Side-chain replacements in a nanobody directed at a Brucella NTF2 family protein

Our target is a nuclear transport factor 2 family protein from Brucella, with this sequence: MNVETFLQADRLRHDAFIAGDTDVLNRLMADECLYIHTTGNIDRKDELINKIASRALIYHAIENSVDHAILYENNTAIIAGRLRMSLERTGIPAAVHIRYCCAWKHDTTGPQMISWQSTPLAAS

Here is the starting nanobody, our binder, numbered sequentially along its chain: DVQLQASGGGSVQAGGSLRLSCVASQNIDDFLEMGWYRQVPGSQRERVALIIFADIIYAGSVEGRFTISRDNAKNSIYLQMNNLKPEDSAVYYCRAYLNRAYWGQGTQVTVSS

Here is the predicted structure of the unmutated complex.
Amino acid sequence: MNVETFLQADRLRHDAFIAGDTDVLNRLMADECLYIHTTGNIDRKDELINKIASRALIYHAIENSVDHAILYENNTAIIAGRLRMSLERTGIPAAVHIRYCCAWKHDTTGPQMISWQSTPLAAS
Amino acid sequence: DVQLQASGGGSVQAGGSLRLSCVASQNIDDFLEMGWYRQVPGSQRERVALIIFADIIYAGSVEGRFTISRDNAKNSIYLQMNNLKPEDSAVYYCRAYLNRAYWGQGTQVTVSS
Repeated sequence: MNVETFLQADRLRHDAFIAGDTDVLNRLMADECLYIHTTGNIDRKDELINKIASRALIYHAIENSVDHAILYENNTAIIAGRLRMSLERTGIPAAVHIRYCCAWKHDTTGPQMISWQSTPLAAS
Repeated sequence: DVQLQASGGGSVQAGGSLRLSCVASQNIDDFLEMGWYRQVPGSQRERVALIIFADIIYAGSVEGRFTISRDNAKNSIYLQMNNLKPEDSAVYYCRAYLNRAYWGQGTQVTVSS
């Protein structure tokens, strides 16, 4: 596994968020995943996917700039970067600008994200 | 740039079979996912079958009747469609994901009762 494969999997995850594609999200997120939103709320995998499936959380657009990608043992990566996002939380629109850090593992079933966390950037 | 060429559509009576083929312009081991989608006029494209990493996912409406497969030597995936029903009539599209989604041209499947 090289770092480019993890970067591509993360891009597919963003596209799946926008599409509301919960089948793909189930494959790209590890069962143990901890997803920390810009609001500080933590979702487990099933909680996040249920919010997307019910359209309680809708992503309209995601612009990603990768700043760092670090590969460990050919099976683990840490990716850090910046997002500009347009989304809705329970029908309430939001535009956010964040610094993020996420971690990925790869096993025989493919790459899976194990954590996501973010910090708001100014003017978001 | 990735190009995908879908073929194998046609007309068949209900209960019949068709086999769709999709040839990619590059090694299909490079893709994170490859699959088949279909679209009836006025509706959004819906996923029919998907190969994603080591897994295969089918739409519930086609499970047990359709089989997706791959042939790496020919840079191809296939969709074997058995026991076809009139509601399977649609334009079928091949899709692959590398750095973004790439779509092939559609191939029409028409199932008459």

All the structures, and every gain, loss or tie in binding, are computational estimates rather than measurements.

We begin with D55N, in CDR2. The binder's Asp55 lies against the target's Arg27 and forms a salt bridge with it. For the binder carrying this replacement, association with the target is predicted to be disfavored relative to the starting design. No reliable binding arrangement emerges. Asparagine is similar in size but neutral, so the charge probably matters. The starting design remains our parent, the best so far, on which the next design is built.

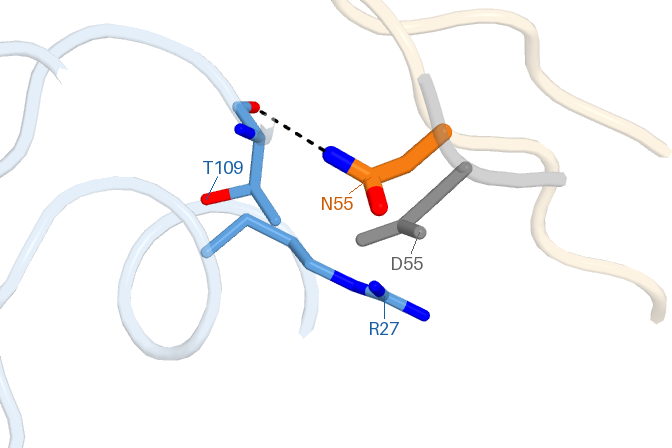
D55N beside the target's Arg27 and Thr109, with the old side chain gray, the new one orange and target residues blue. These views use one predicted model apiece and draw its polar contacts as dashes; a bond that most other predictions lack is treated as absent in the text.

Next come D30V and E33Y in CDR1, with A54E in CDR2. The binder's Asp30 has no stable contact, Glu33 touches the target's Leu12, and Ala54 grazes Thr108 and Thr109. With the parent as reference, predicted affinity increases. The backbones of Val30 and Leu32 now hydrogen-bond to the target's Gln8, Tyr33 covers Gln8, Ala9 and Leu12, and Glu54 finds no lasting partner. An aromatic ring plausibly suits this helical surface better than a carboxylate, although we cannot divide the credit. All three replacements go forward.

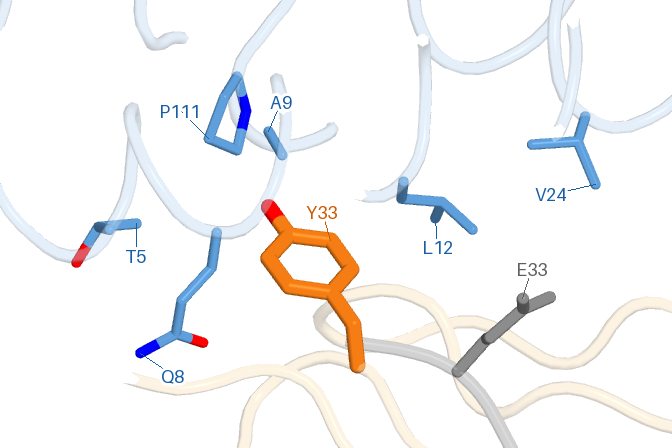
E33Y with the target's Gln8, Ala9 and Leu12.

Now the binder is changed by F31I and D55E. Its Phe31 only brushes the target's Gln8, while Asp55 pairs with Arg27. What follows for predicted binding is a large impairment. Ile31 is just as peripheral and Glu55 keeps the salt bridge, but Tyr33 loses the target's Gln8 and Ala9. The longer acid or the branched isoleucine may disturb the fit, and we keep neither.

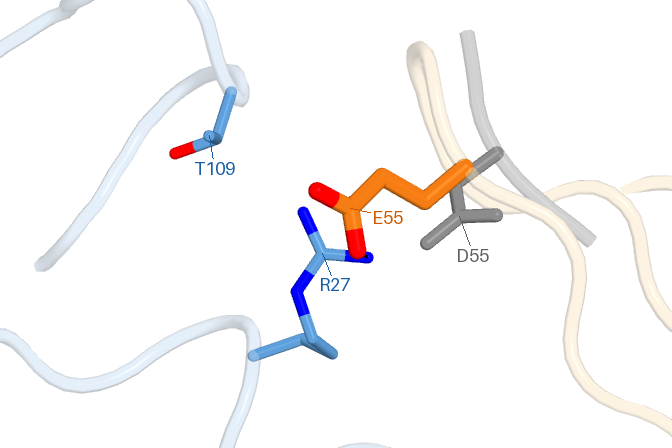
D55E with the target's Arg27 and Thr109.

Consider I57G with L98G. The binder's Ile57, in CDR2, rests on the target's Asp23, Val24 and Arg27, and the backbone of Leu98, in CDR3, hydrogen-bonds to Arg11. This variant's computed binding is much weaker than the parent's. Gly98 retains the backbone bond, but Gly57 hardly reaches Arg27. Lost hydrophobic contact and added flexibility are both plausible costs. The parent stands.

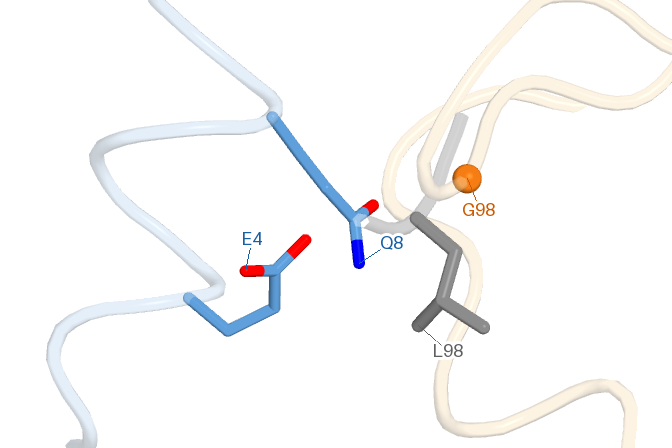
L98G near the target's Glu4 and Gln8.

Take Y33T and L50I. The binder's Tyr33 spans the target's Gln8, Ala9 and Leu12, and Leu50 in CDR2 also meets Leu12. For this design, predicted binding deteriorates. Thr33 scarcely touches Leu12, Ile50 only skims Val24, and the CDR1 backbone bonds to Gln8 disappear. These beta-branched side chains seem to cover Leu12 poorly, so we set them aside.

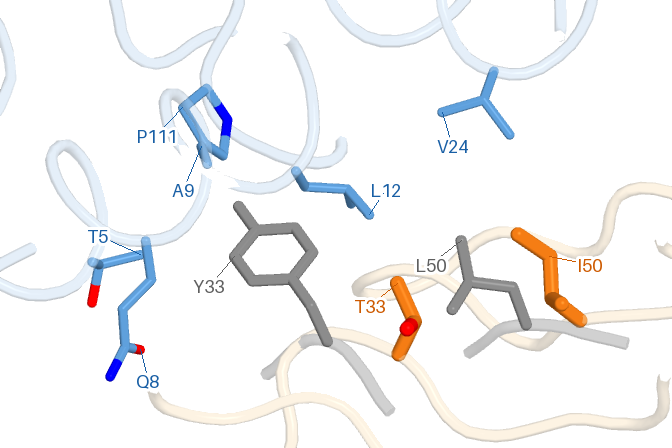
Y33T and L50I around the target's Gln8, Ala9, Leu12 and Val24.

Y33L alone replaces that same ring over the target's Gln8, Ala9 and Leu12. Association is predicted to be less favorable than for the parent. Of those three, the binder's Leu33 reaches only Leu12, and the backbone bonds to Gln8 are again lost. Hydrophobicity by itself appears insufficient, and tyrosine stays.

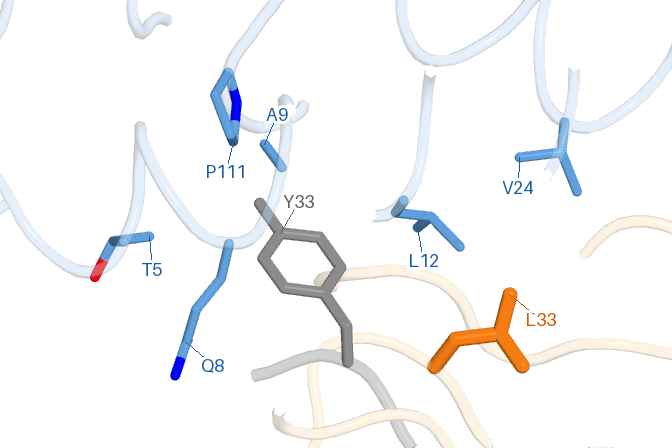
Y33L facing the target's Gln8, Ala9 and Leu12.

We turn to F31L and I57L. The binder's Phe31 sits at the edge of the target's Gln8, and Ile57 contacts Asp23, Val24 and Arg27. Modelled affinity is roughly maintained. Leu31 has no persistent contact, and Leu57 keeps only Val24. Both replacements may be tolerated, or their effects may cancel. We retain the parent.

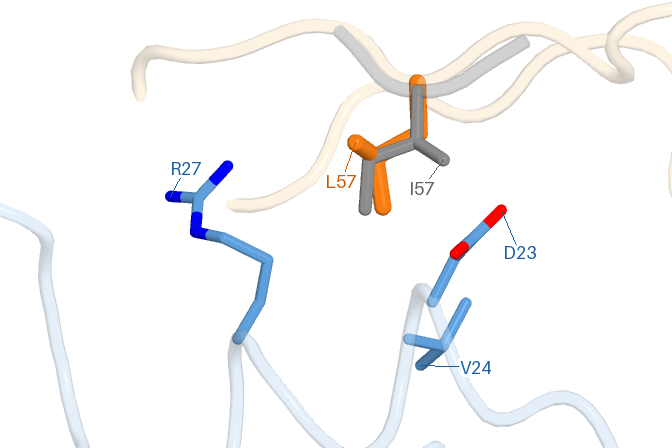
I57L beside the target's Asp23, Val24 and Arg27.

The next design combines L50Q, I57T and Y97D. The binder's Leu50 touches the target's Leu12, and Ile57 touches Asp23, Val24 and Arg27. Tyr97, in CDR3, lies along Arg11, Leu12 and Asp15, hydrogen-bonding to the last. The predicted result is severe impairment, with no dependable placement of the binder. Hydrophobic surface is removed and an acid is introduced where it could repel Asp15, and either might be responsible. None is kept.

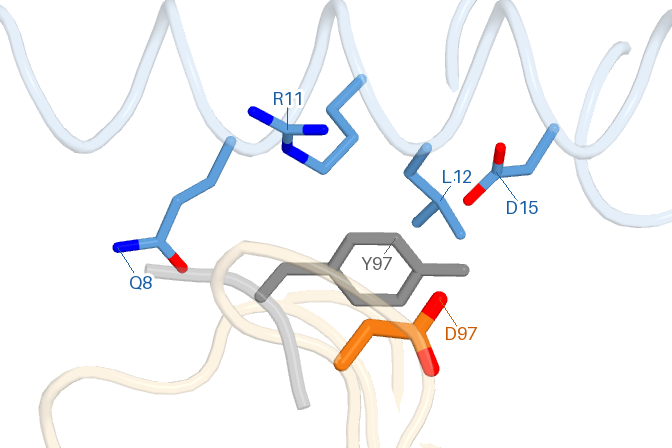
Y97D with the target's Arg11, Leu12 and Asp15.

With Y33Q we return to the binder's ring over the target's Gln8, Ala9 and Leu12. This variant's binding is computed to be weaker than the parent's. Gln33 holds only Leu12, while the binder's Leu50 and Ile52 both lose that residue. The broad ring may help organize its neighbors, and it stays.

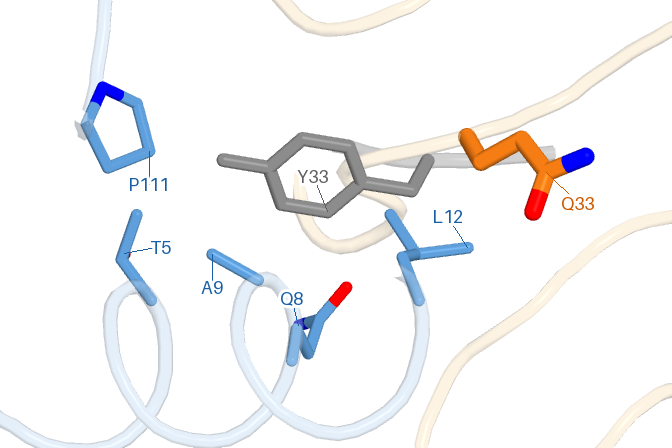
Y33Q against the target's Gln8, Ala9 and Leu12.

D55K replaces the binder's acidic partner for the target's Arg27. Predicted binding deteriorates sharply, and no trustworthy complex is obtained. Lysine would set one positive charge against another, which probably explains the loss. We keep aspartate.

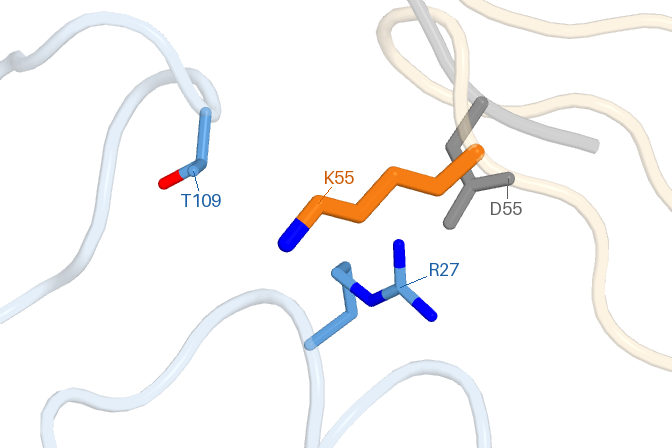
D55K near the target's Arg27 and Thr109.

Now L32N, in CDR1. The binder's Leu32 touches the target's Thr5 and bonds through its backbone to Gln8. Association is predicted to be favored over the parent. Asn32 keeps the backbone bond and adds a side-chain hydrogen bond to Gln8, while the binder's Phe53 gains contact with the target's Ala9, Leu12 and Leu28. Pairing one amide with another, and perhaps seating Phe53 better, seems to outweigh Tyr33 losing Gln8 and Ala9. This becomes the parent.

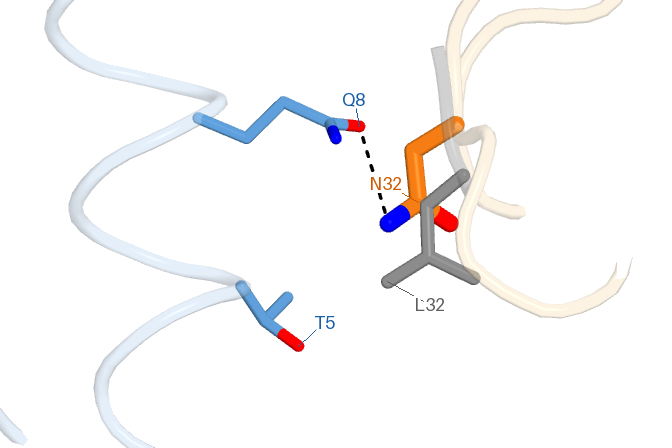
L32N with the target's Thr5 and Gln8.

On it we make D29G, in CDR1, and Y97N. The binder's Asp29 has no regular partner, whereas Tyr97 contacts the target's Arg11, Leu12 and Asp15. Predicted affinity increases. Gly29 makes no stable contact either, and Asn97 touches just Leu12, though the binder's Phe53 gains the target's Gly110. The contacts do not readily explain the gain. Both replacements are carried forward.

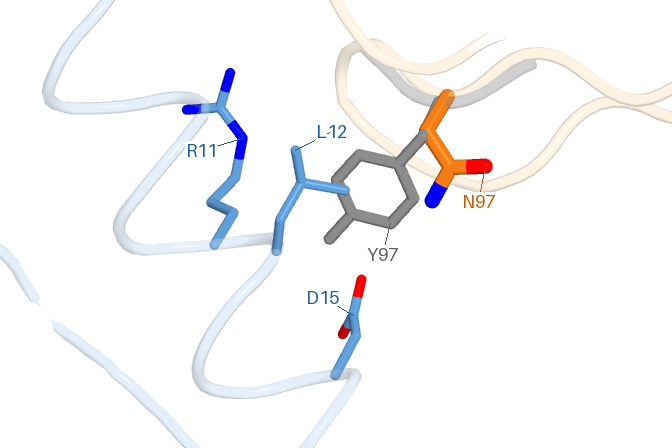
Y97N alongside the target's Arg11, Leu12 and Asp15.

Within CDR2, the binder is changed by I52V, E54S and I56Y. Its Ile52 meets the target's Val24 and Leu28, Glu54 now lies against Thr108 and Thr109 with a backbone-to-backbone bond to Thr109, and Ile56 grazes Arg27. What follows is a large computed impairment. Val52 touches Arg27 instead, Ser54 hardly meets Thr108, and Tyr56 has no lasting contact. Losing both the hydrophobic contacts and the loop bond is a likely cause. The parent is unchanged.

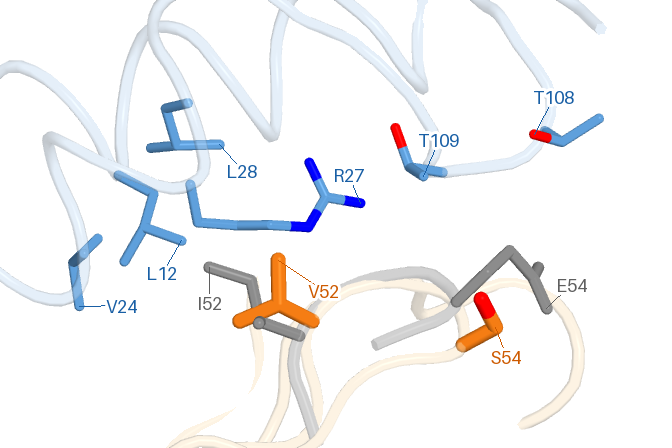
I52V and E54S among the target's Val24, Arg27, Leu28, Thr108 and Thr109.

L98Q alters the binder residue whose backbone bonds to the target's Arg11. Here, modelled binding is weaker than the parent's. Gln98 is left only brushing Arg11, and the binder's Asn32 loses its backbone bond to the target's Gln8. Leucine may support the loops indirectly, and we retain it.

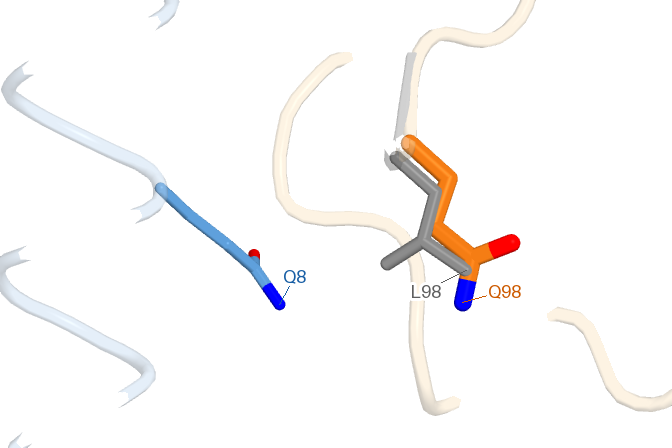
L98Q near the target's Gln8.

N97Y restores tyrosine where the binder's Asn97 touches the target's Leu12. Predicted binding deteriorates. Tyr97 again reaches Arg11, Leu12 and Asp15, and the binder's Arg95 gains a salt bridge to Asp15, while Phe53 loses the target's Gly110. Despite these added contacts, the single reversal shows that asparagine is preferred in this parent, for reasons that remain unclear. Asn97 stays.

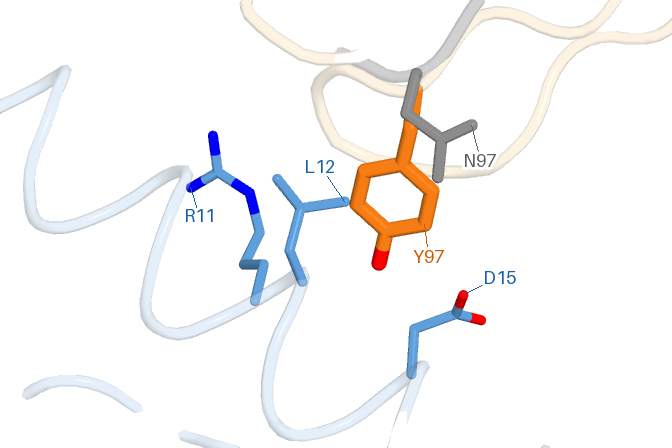
N97Y with the target's Arg11, Leu12 and Asp15.

Now take F53L and N97L. The binder's Phe53, in CDR2, nestles among the target's Thr5, Ala9, Leu12, Leu28, Gly110 and Pro111, and Asn97 touches Leu12. Association is predicted to be strongly disfavored. Leu97 keeps Leu12, but Leu53 gives up Thr5, Leu28 and Gly110 while gaining Gln8. The binder shifts, and CDR1 loses hydrogen bonds to Gln8. Leucine may fill the ring's site poorly, though the two replacements are not separated. Neither is kept.

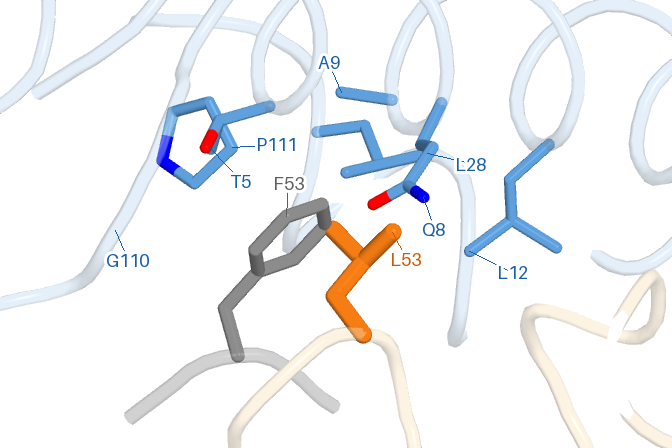
F53L among the target's Thr5, Ala9, Leu12, Leu28, Gly110 and Pro111.

We revisit Y33L in the current parent, where the binder's Tyr33 contacts only the target's Leu12. Computed affinity decreases greatly. Leu33 still touches Leu12, but the binder's Ile52 loses the target's Val24. That small change hardly explains so large a drop, though it fits a supporting role for the ring. Tyrosine remains.

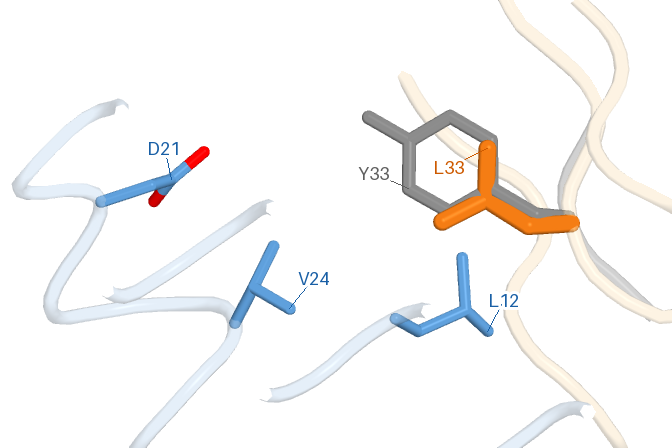
Y33L with the target's Leu12, Asp21 and Val24.

The binder is next changed by F31L alone, at a residue that just brushes the target's Gln8. The predicted effect on binding is enhancement. Leu31 has no stable target contact. The backbone bonding to Gln8 moves from the binder's Val30 and Asn32 to Gly29, and Tyr33 gains the target's Val24. The benefit is probably indirect, through a resettled CDR1. We adopt this as the parent.

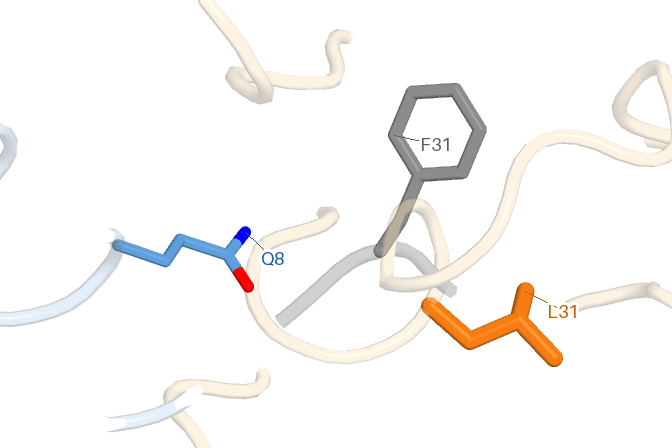
F31L near the target's Gln8.

F53M replaces the binder's ring, now surrounded by the target's Thr5, Gln8, Ala9, Leu12, Leu28 and Pro111. This variant's predicted binding is far weaker than the parent's. The binder shifts, leaving Met53 with glancing contacts to the target's Met1, Thr5, His106, Gly110 and Pro111, and the bonds from Gly29 and Asn32 to Gln8 vanish. As with leucine, a nonaromatic side chain seems unable to anchor this site. Phenylalanine stays.

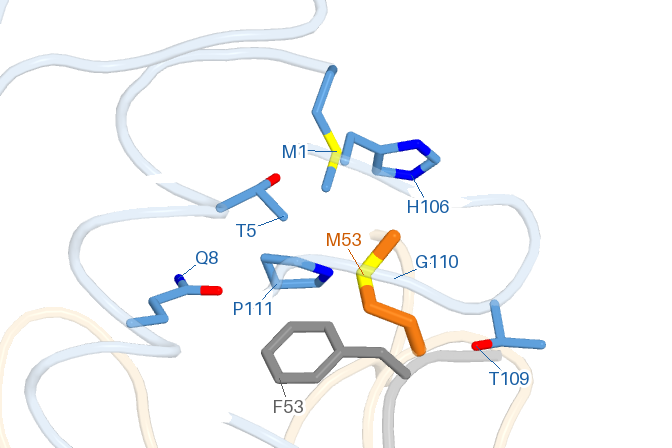
F53M with the target's Met1, Thr5, His106, Gly110 and Pro111.

The best design overall carries D29G, D30V, F31L, L32N, E33Y, A54E and Y97N. It is predicted to bind far better than the starting nanobody, with a confidently modelled interface. Its sequence is: DVQLQASGGGSVQAGGSLRLSCVASQNIGVLNYMGWYRQVPGSQRERVALIIFEDIIYAGSVEGRFTISRDNAKNSIYLQMNNLKPEDSAVYYCRANLNRAYWGQGTQVTVSS

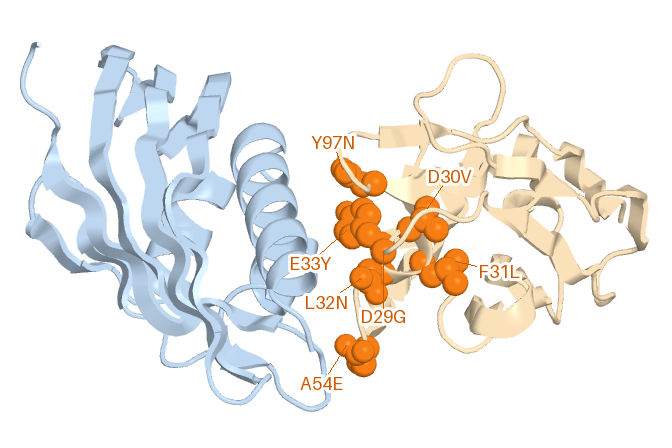
The final complex, with the target pale blue, the binder pale orange and side chains that differ from the start as orange spheres.

So what does this target want? The predictions favor a hydrophobic center, with the binder's Phe53 between the target's Ala9, Leu12, Leu28 and Pro111, and Tyr33 over Leu12 and Val24. The binder's Ile52 and Ile57 extend this along the helix bearing the target's Val24, Arg27 and Leu28.

Around that center, they favor matched polar groups. The binder's Asp55 pairs with the target's Arg27, and its framework Arg47, never varied, pairs with Asp21 and Asp23. The target's Gln8 bonds to the side chain of Asn32 and the backbones of Gly29 and Asn97. In this final model, the small amide of Asn97 also bonds to the target's Asp15, and the backbones of Glu54 and Leu98 engage Thr109 and Arg11, respectively. Leucine suits binder positions 31 and 98, apparently indirectly.

The predictions argue against giving up the rings at binder positions 33 and 53, and against neutralizing or reversing the charge at 55. Less certainly, since other replacements came along, they discourage lengthening that acid, shrinking 52 or 57, and putting an acid at 97. And as tyrosine at 97 reminds us, touching more of the target need not mean stronger predicted binding.